# Stepwise changes to a minibinder against a copper-binding protein

The target was a copper-binding protein from Pseudomonadota.

Target sequence: MTLPTINGEVKKIDESAGKMTIKHDAITNLDMGAMTMVFKANDPAMLKEVKPGDKIKFSADKVKGQITVMMV

Starting binder sequence: GFEIEVEPEDEDPDSPKARREFKKNVKDLKKMLKKAGYTDYLVVRPDKNTVKFYLPNASNKLIRGIGKAFYDKVTMQPMSDEAMEEYRENN

Predicted structure:
């Protein structure tokens, strides 16, 4: 099973909380429309690879009840 | 449940335009919730540049509608345990 790749723009990084805020296109596997949302990073190292303003392609899924970026 | 945060524009949050848009976005969100018949929410204002809406029982359909209408004007996230407790204590 393959998660869809979603386009987004990084708005904020919070390394201490392990979270990032992304203004993103619709995420169909989560039944979410386009919005600006806070995500948990599945691998905290992701947070060092991006900065506010970056346009990214990512995938997301629900992990232990949390909306999580799986791959950037 | 979801938490929705409204903030003014980053570049100059004290400008008359930014203050007007901030107030408008808060007012429009309240109006949308009222029109949808959703009254079970809490509004808190931790500082002059932040209004938070706690929506503990909002449907996915409502959340999608808010996201579409307010796209880059608000930030959303699932309510944490702490946010749920604050909601219960104040409602």

All structures and binding effects described here were computed rather than measured in a laboratory.

## Val74Gly

Swapping in Val74Gly was predicted to weaken binding, and the starting sequence remained the working design. Val74, in the binder's fourth strand, only grazed target Thr36, yet the mutant could not be placed reliably on the target. Glycine may have made the strand too flexible.

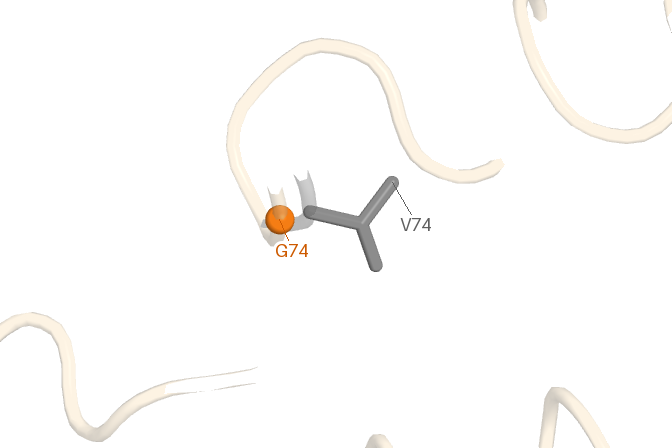
Val74Gly laid onto the earlier design's pose, with the old side chain gray and the new orange; target residues, blue in close-ups, are too distant to appear. Throughout, dashed lines are the polar contacts of just the one model drawn; some don't hold up in repeat predictions, and the text doesn't count them.

## Met76Tyr

For Met76Tyr, predicted binding deteriorated, and the change was dropped. Binder Met76, also in the fourth strand, lay against target Met35 and formed backbone hydrogen bonds with target Thr36 and Val38. Tyrosine gave no dependable binding geometry, perhaps because its rigid, polar-tipped ring fitted less well than flexible methionine.

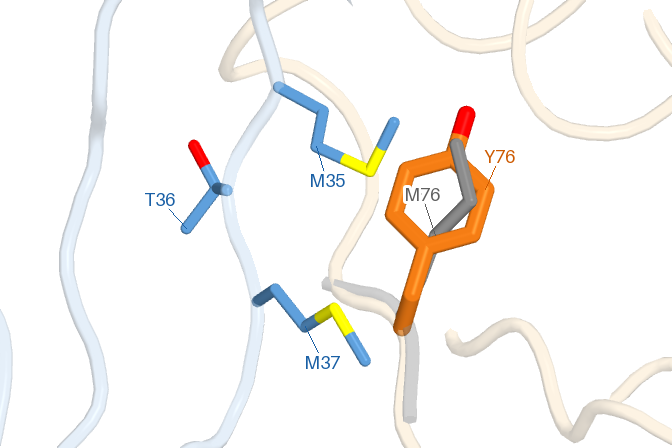
Met76Tyr with target Met35, Thr36 and Met37.

## Val74Ile

Against the working design, Val74Ile was predicted to leave binding about unchanged, so valine stayed. Both strand-favoring side chains only brushed target Thr36, and the extra carbon found no new contact.

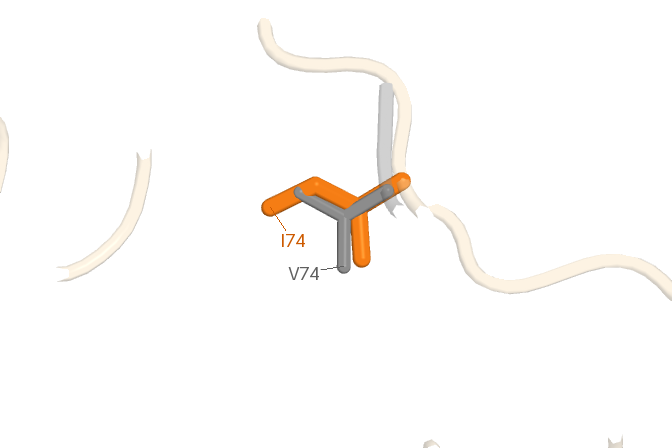
Val74Ile, with no target residue near enough to draw.

## Asp72Gly

Introducing Asp72Gly gave an about equally good predicted binder and was not adopted. In a binder loop, Asp72 had rested against target Lys23 and formed a salt bridge with it. Glycine only skimmed target Lys23 and Thr36, and a backbone hydrogen bond from binder Tyr71 to target Thr36 was lost. The contacts did not explain why these losses were tolerated.

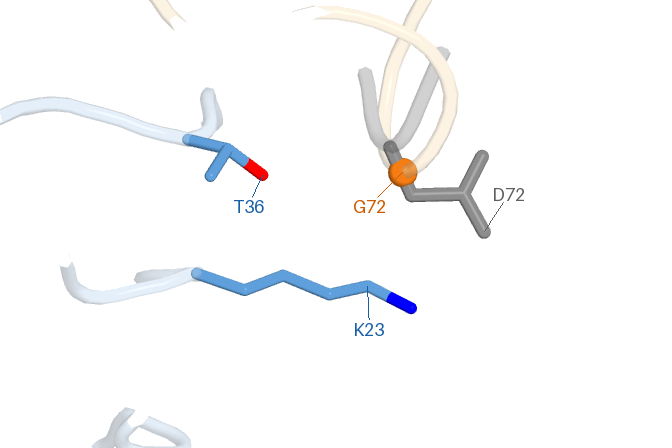
Asp72Gly with target Lys23 and Thr36.

## Gly67Glu

With Gly67Glu, computed binding worsened, and glycine was kept. Gly67, in the binder's second helix, lightly touched target Ala34 and Met35, whereas the mutant had no reliable placement. A long, charged side chain probably lacked room against these nonpolar residues.

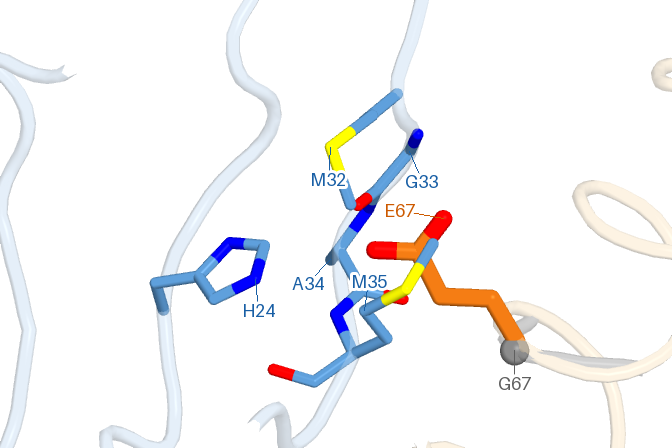
Gly67Glu laid onto the earlier design's pose, with target His24, Met32, Gly33, Ala34 and Met35.

## Glu11Asp

Compared with the working design, Glu11Asp was expected to bind about as well and was not retained. Neither acidic residue made a lasting contact with the target from this binder loop.

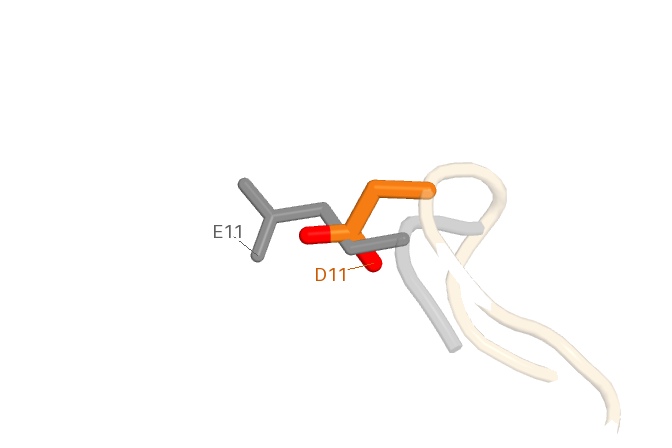
Glu11Asp, with no target residue within drawing distance.

## Tyr71Arg

Swapping in Tyr71Arg was predicted to strengthen binding, and this mutant became the working design. The binder's loop tyrosine had lain against target Lys23, His24, Ala34 and Met35. Arginine stayed against target Lys23 and Ala34, hydrogen-bonded to the backbone of target His24 and formed a salt bridge with target Asp25. Its long, positively charged side chain apparently gained enough to outweigh reduced packing and the loss of some backbone bonding to target Thr36.

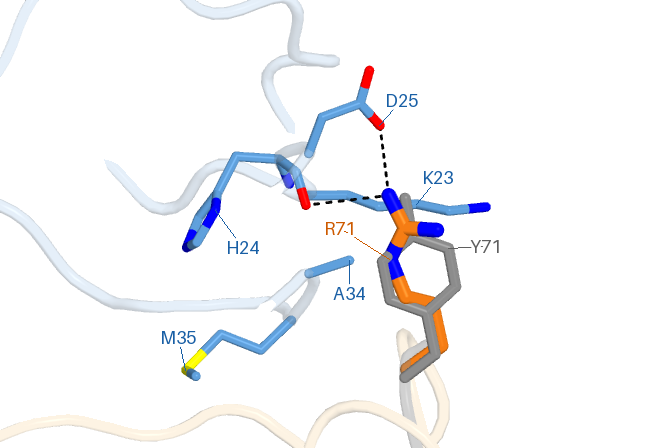
Tyr71Arg with target Lys23, His24, Asp25, Ala34 and Met35.

## Thr75Val

For Thr75Val, predicted binding improved, and the change was carried forward. Threonine in the binder's fourth strand had made only glancing contact with target Thr21, Thr36 and Val38. Valine settled against target Thr21, although binder Asp72 lost its packing with target Lys23. Replacing a hydroxyl with a methyl group probably offered a better partner for the nonpolar part of Thr21.

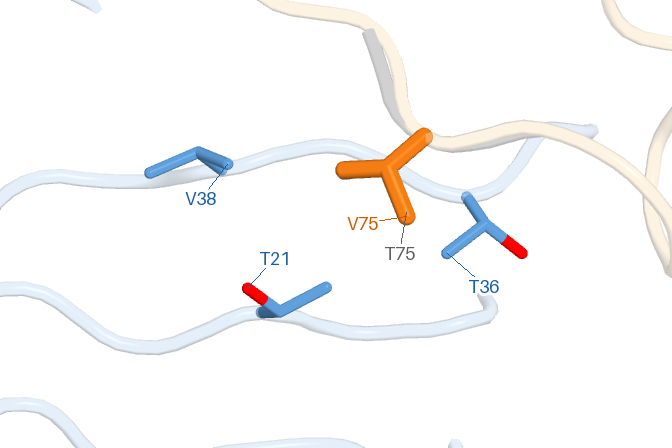
Thr75Val with target Thr21, Thr36 and Val38.

## Ile63Met

Against the working design, Ile63Met was predicted to make a poorer binder and was discarded. Both residues only grazed target Met35 from the binder's second helix. Binder Asn60, Asp72 and Pro78 gained contacts with target Asp31, Lys23 and Ile67, respectively, so the contacts did not account for the decline.

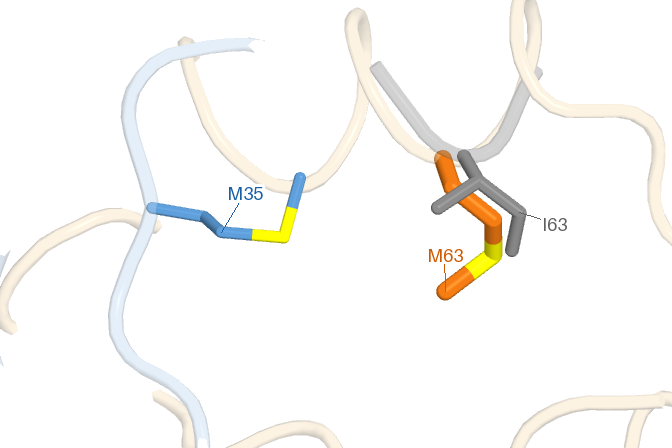
Ile63Met with target Met35.

## Val74Ala

Introducing Val74Ala gave a stronger predicted binder, which became the working design. Alanine, like valine, scarcely reached target Thr36, but binder Asn60 gained hydrogen bonds to the backbone and side chain of target Asp31. The benefit seemed indirect: alanine may have allowed an adjustment that valine and isoleucine did not, without the looseness of glycine.

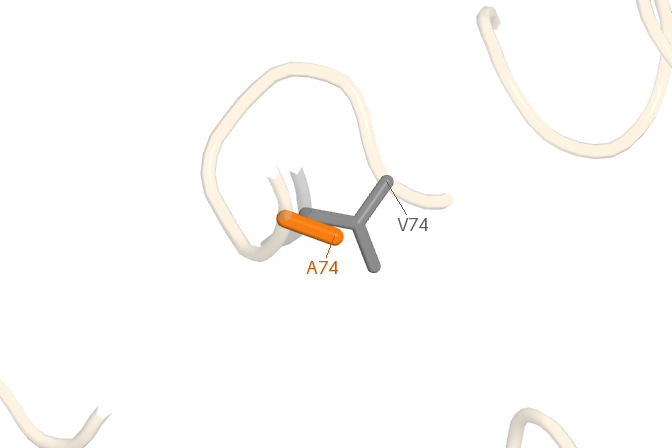
Val74Ala, with no target residue close enough to show.

## Gly67Thr and Met76Ser

With Gly67Thr and Met76Ser together, modelled binding deteriorated sharply, and neither was kept. Binder Ser76 preserved the backbone hydrogen bonds but lost the packing with target Met35, which binder Thr67 now contacted. Binder Val75 gained contact with target Thr36, while binder Asn60 and Pro78 lost their contacts with target Asp31 and Met37, respectively. Crowding at position 67 and lost nonpolar surface at 76 could each have contributed.

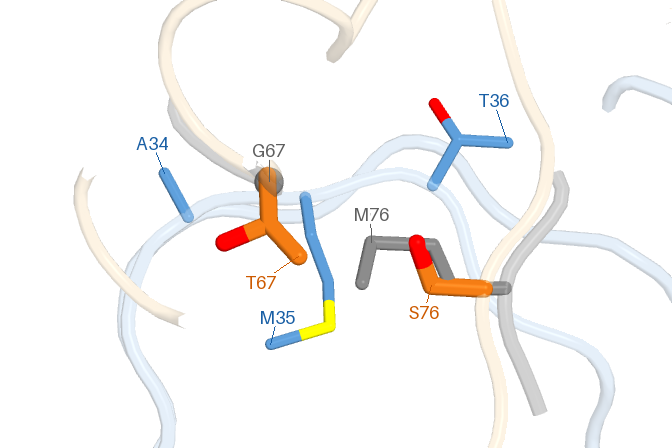
Gly67Thr and Met76Ser with target Ala34, Met35 and Thr36.

## Asp72Ser

Relative to the working design, Asp72Ser was predicted to bind less well, so aspartate stayed. The salt bridge to target Lys23 became a hydrogen bond from a neutral side chain. Because glycine had been tolerated earlier, the charge may have mattered more in this later design, where binder Arg71 sat next to it.

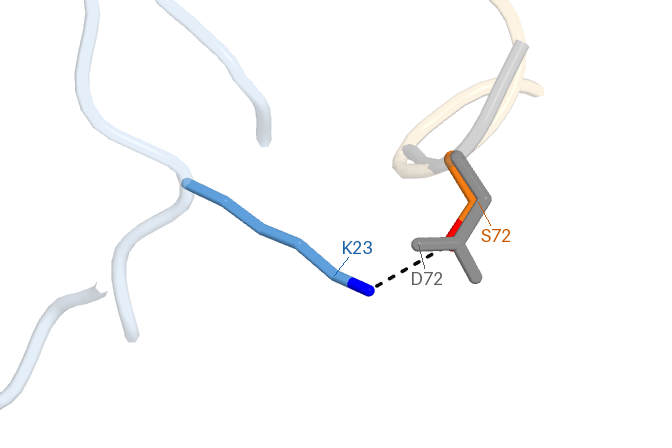
Asp72Ser with target Lys23.

## Arg64Glu and Met76Gln

Swapping in Arg64Glu and Met76Gln was predicted to weaken binding greatly, and both were dropped. In the binder's second helix, Arg64 had formed a salt bridge with target Asp31 and a hydrogen bond to its backbone; glutamate instead lay against target Gly33. Binder Gln76 kept the backbone bonds but lost the packing with target Met35. Binder Asn60 also released target Asp31, while binder Phe2 met target Met37. The effects of the two changes could not be separated.

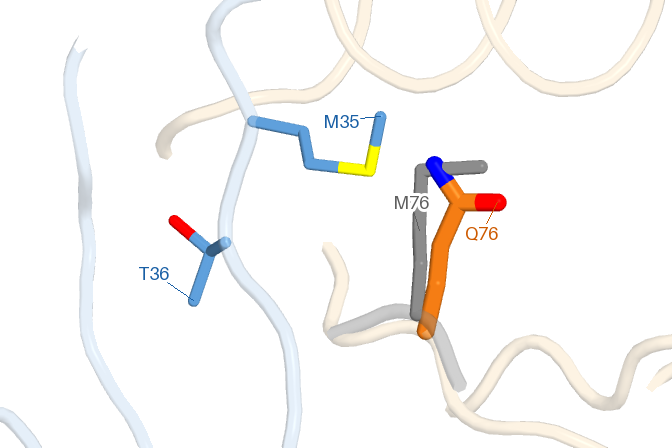
Met76Gln with target Met35 and Thr36.

## Arg71Phe and Val75Thr

For Arg71Phe with Val75Thr, computed binding fell steeply, and the working design stood. Phenylalanine lay against target Lys23, His24, Ala34 and Met35 but lacked arginine's salt bridge to target Asp25 and hydrogen bond to His24. Threonine loosened the contact with target Thr21, and binder Asn60 and Arg64 lost their bonds to the backbone of target Asp31. Removing two earlier gains at once plausibly explained the size of the loss.

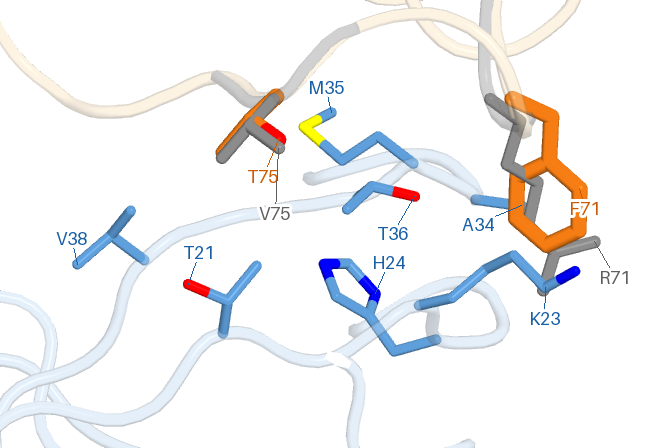
Arg71Phe and Val75Thr with target Thr21, Lys23, His24, Ala34, Met35, Thr36 and Val38.

## Lys61Ala

Against the working design, Lys61Ala was predicted to leave binding much the same and was not adopted. Neither residue steadily engaged the target from the binder's second helix. Elsewhere, binder Phe2 gained contact with target Met32, and binder Arg64 lost its bond to the backbone of target Asp31.

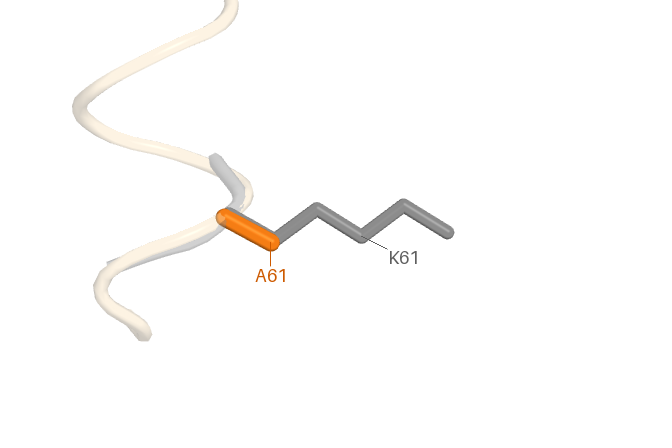
Lys61Ala, with no target residue near enough to draw.

## Arg71Trp

Introducing Arg71Trp gave a much weaker predicted binder, so arginine was retained. Tryptophan covered target Lys23, His24, Ala34 and Met35 and hydrogen-bonded to the backbones of His24 and Met35, but made no salt bridge with target Asp25. Together with the tyrosine and phenylalanine results, this suggested that charge pairing mattered more here than aromatic surface.

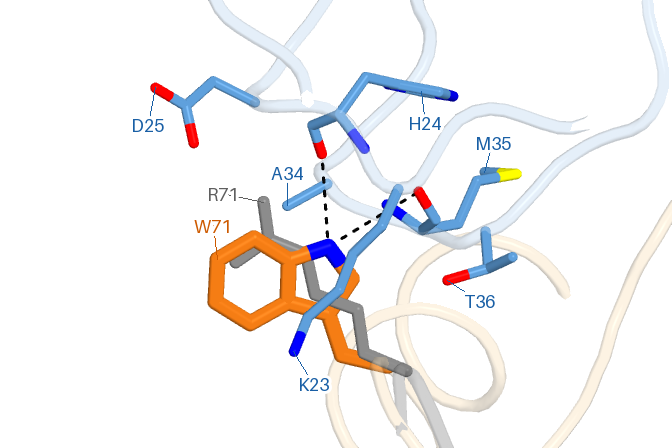
Arg71Trp with target Lys23, His24, Asp25, Ala34, Met35 and Thr36.

## Gly67Ala and Met76Phe

With Gly67Ala and Met76Phe, predicted binding declined, and neither change was carried forward. Both new side chains rested against target Met35, and the strand's backbone bonds persisted, although binder Asn60 lost its bond to the backbone of target Asp31. Added bulk around Met35 may have impaired the fit, but either change could have been responsible.

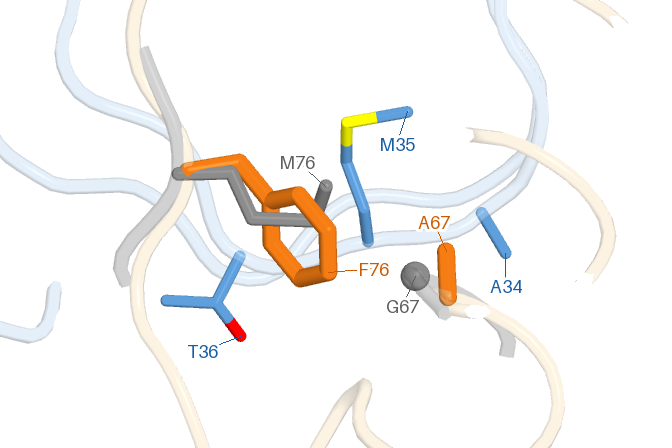
Gly67Ala and Met76Phe with target Ala34, Met35 and Thr36.

## Arg64Gln

Compared with the working design, Arg64Gln was expected to bind about equally well and was not kept. Binder positions 60 and 64 both lost their bonds to target Asp31. Glutamine instead lay against target Met32 and hydrogen-bonded to the backbone of target Gly33, while binder Phe2 reached target Met37. These contacts may have compensated, making the Asp31 salt bridge dispensable.

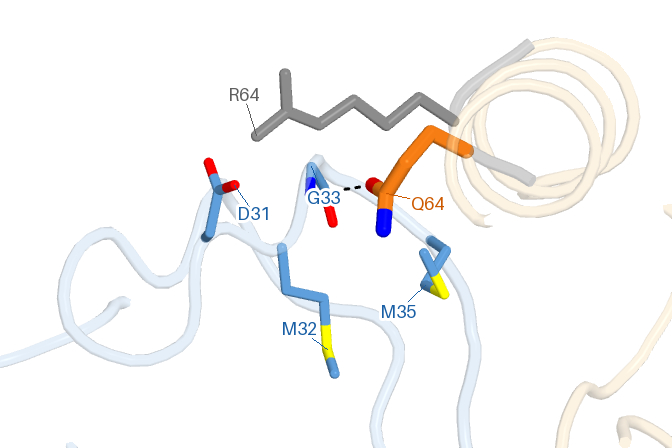
Arg64Gln with target Asp31, Met32, Gly33 and Met35.

## Arg64Asp and Lys68Leu

Swapping in Arg64Asp and Lys68Leu was predicted to strengthen binding, and both entered the working design. Binder Asp64 hydrogen-bonded to the backbone of target Gly33, while the bonds from binder positions 60 and 64 to target Asp31 disappeared. Binder Lys68 had only brushed target Ala34, whereas Leu68 formed a backbone-to-backbone hydrogen bond with it. The second helix may have settled more favorably against this target loop, though neither change was tested alone.

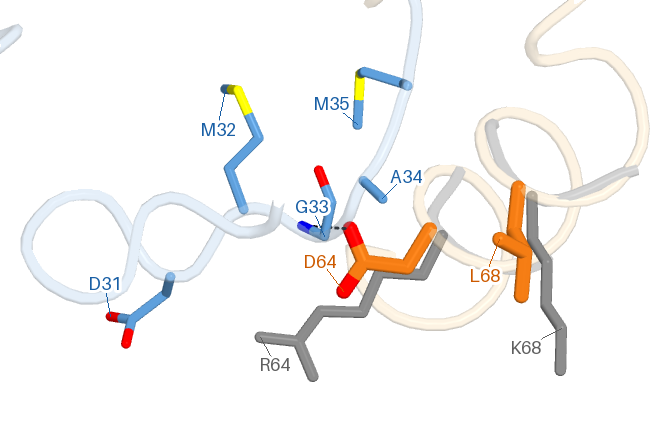
Arg64Asp and Lys68Leu with target Asp31, Met32, Gly33, Ala34 and Met35.

## The final design

The best design combined Arg64Asp, Lys68Leu, Tyr71Arg, Val74Ala and Thr75Val. It was predicted to bind far better than the starting binder, and its interface was modelled with confidence.

Final binder sequence: GFEIEVEPEDEDPDSPKARREFKKNVKDLKKMLKKAGYTDYLVVRPDKNTVKFYLPNASNKLIDGIGLAFRDKAVMQPMSDEAMEEYRENN

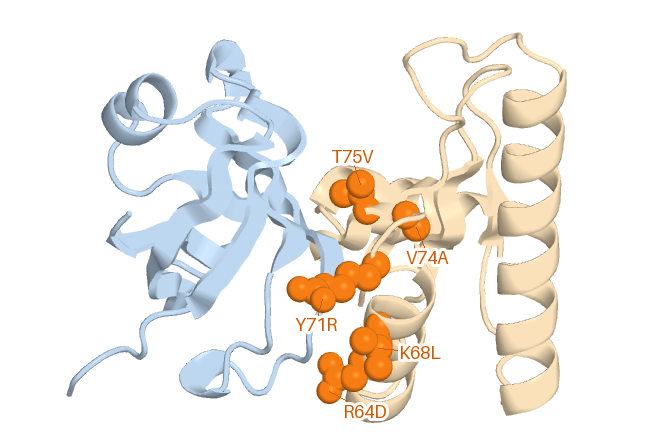
The whole final complex, with the target pale blue, the binder pale orange and side chains that differ from the start as orange spheres.

## What the predictions favored

The predictions favored a binder strand joined through the backbone of position 76 to target Thr36 and Val38, with mostly nonpolar contacts alongside. Binder Val75 met target Thr21, Met76 met target Met35, Gln77 met target Val38, and Pro78 met target Met37 and Ile67. Flexible, nonpolar methionine appeared to suit position 76. Every mutant with an aromatic or polar replacement fared worse, although only tyrosine was tested alone.

In the preceding binder loop, the models preferred complementary charges: arginine at 71 for target Asp25 and, less consistently, aspartate at 72 for target Lys23. Aromatic residues at 71 were disfavored despite extensive contact. At binder position 74, alanine did better than larger branched residues, and glycine did worse.

In the binder's second helix, the favored arrangement paired Asp64 with Leu68, bonded to the backbones of target Gly33 and Ala34, and needed no salt bridge to target Asp31. Binder position 67 appeared best left as glycine. Predicted binding fell in every mutant that placed a side chain there, though only glutamate was tested without a second change.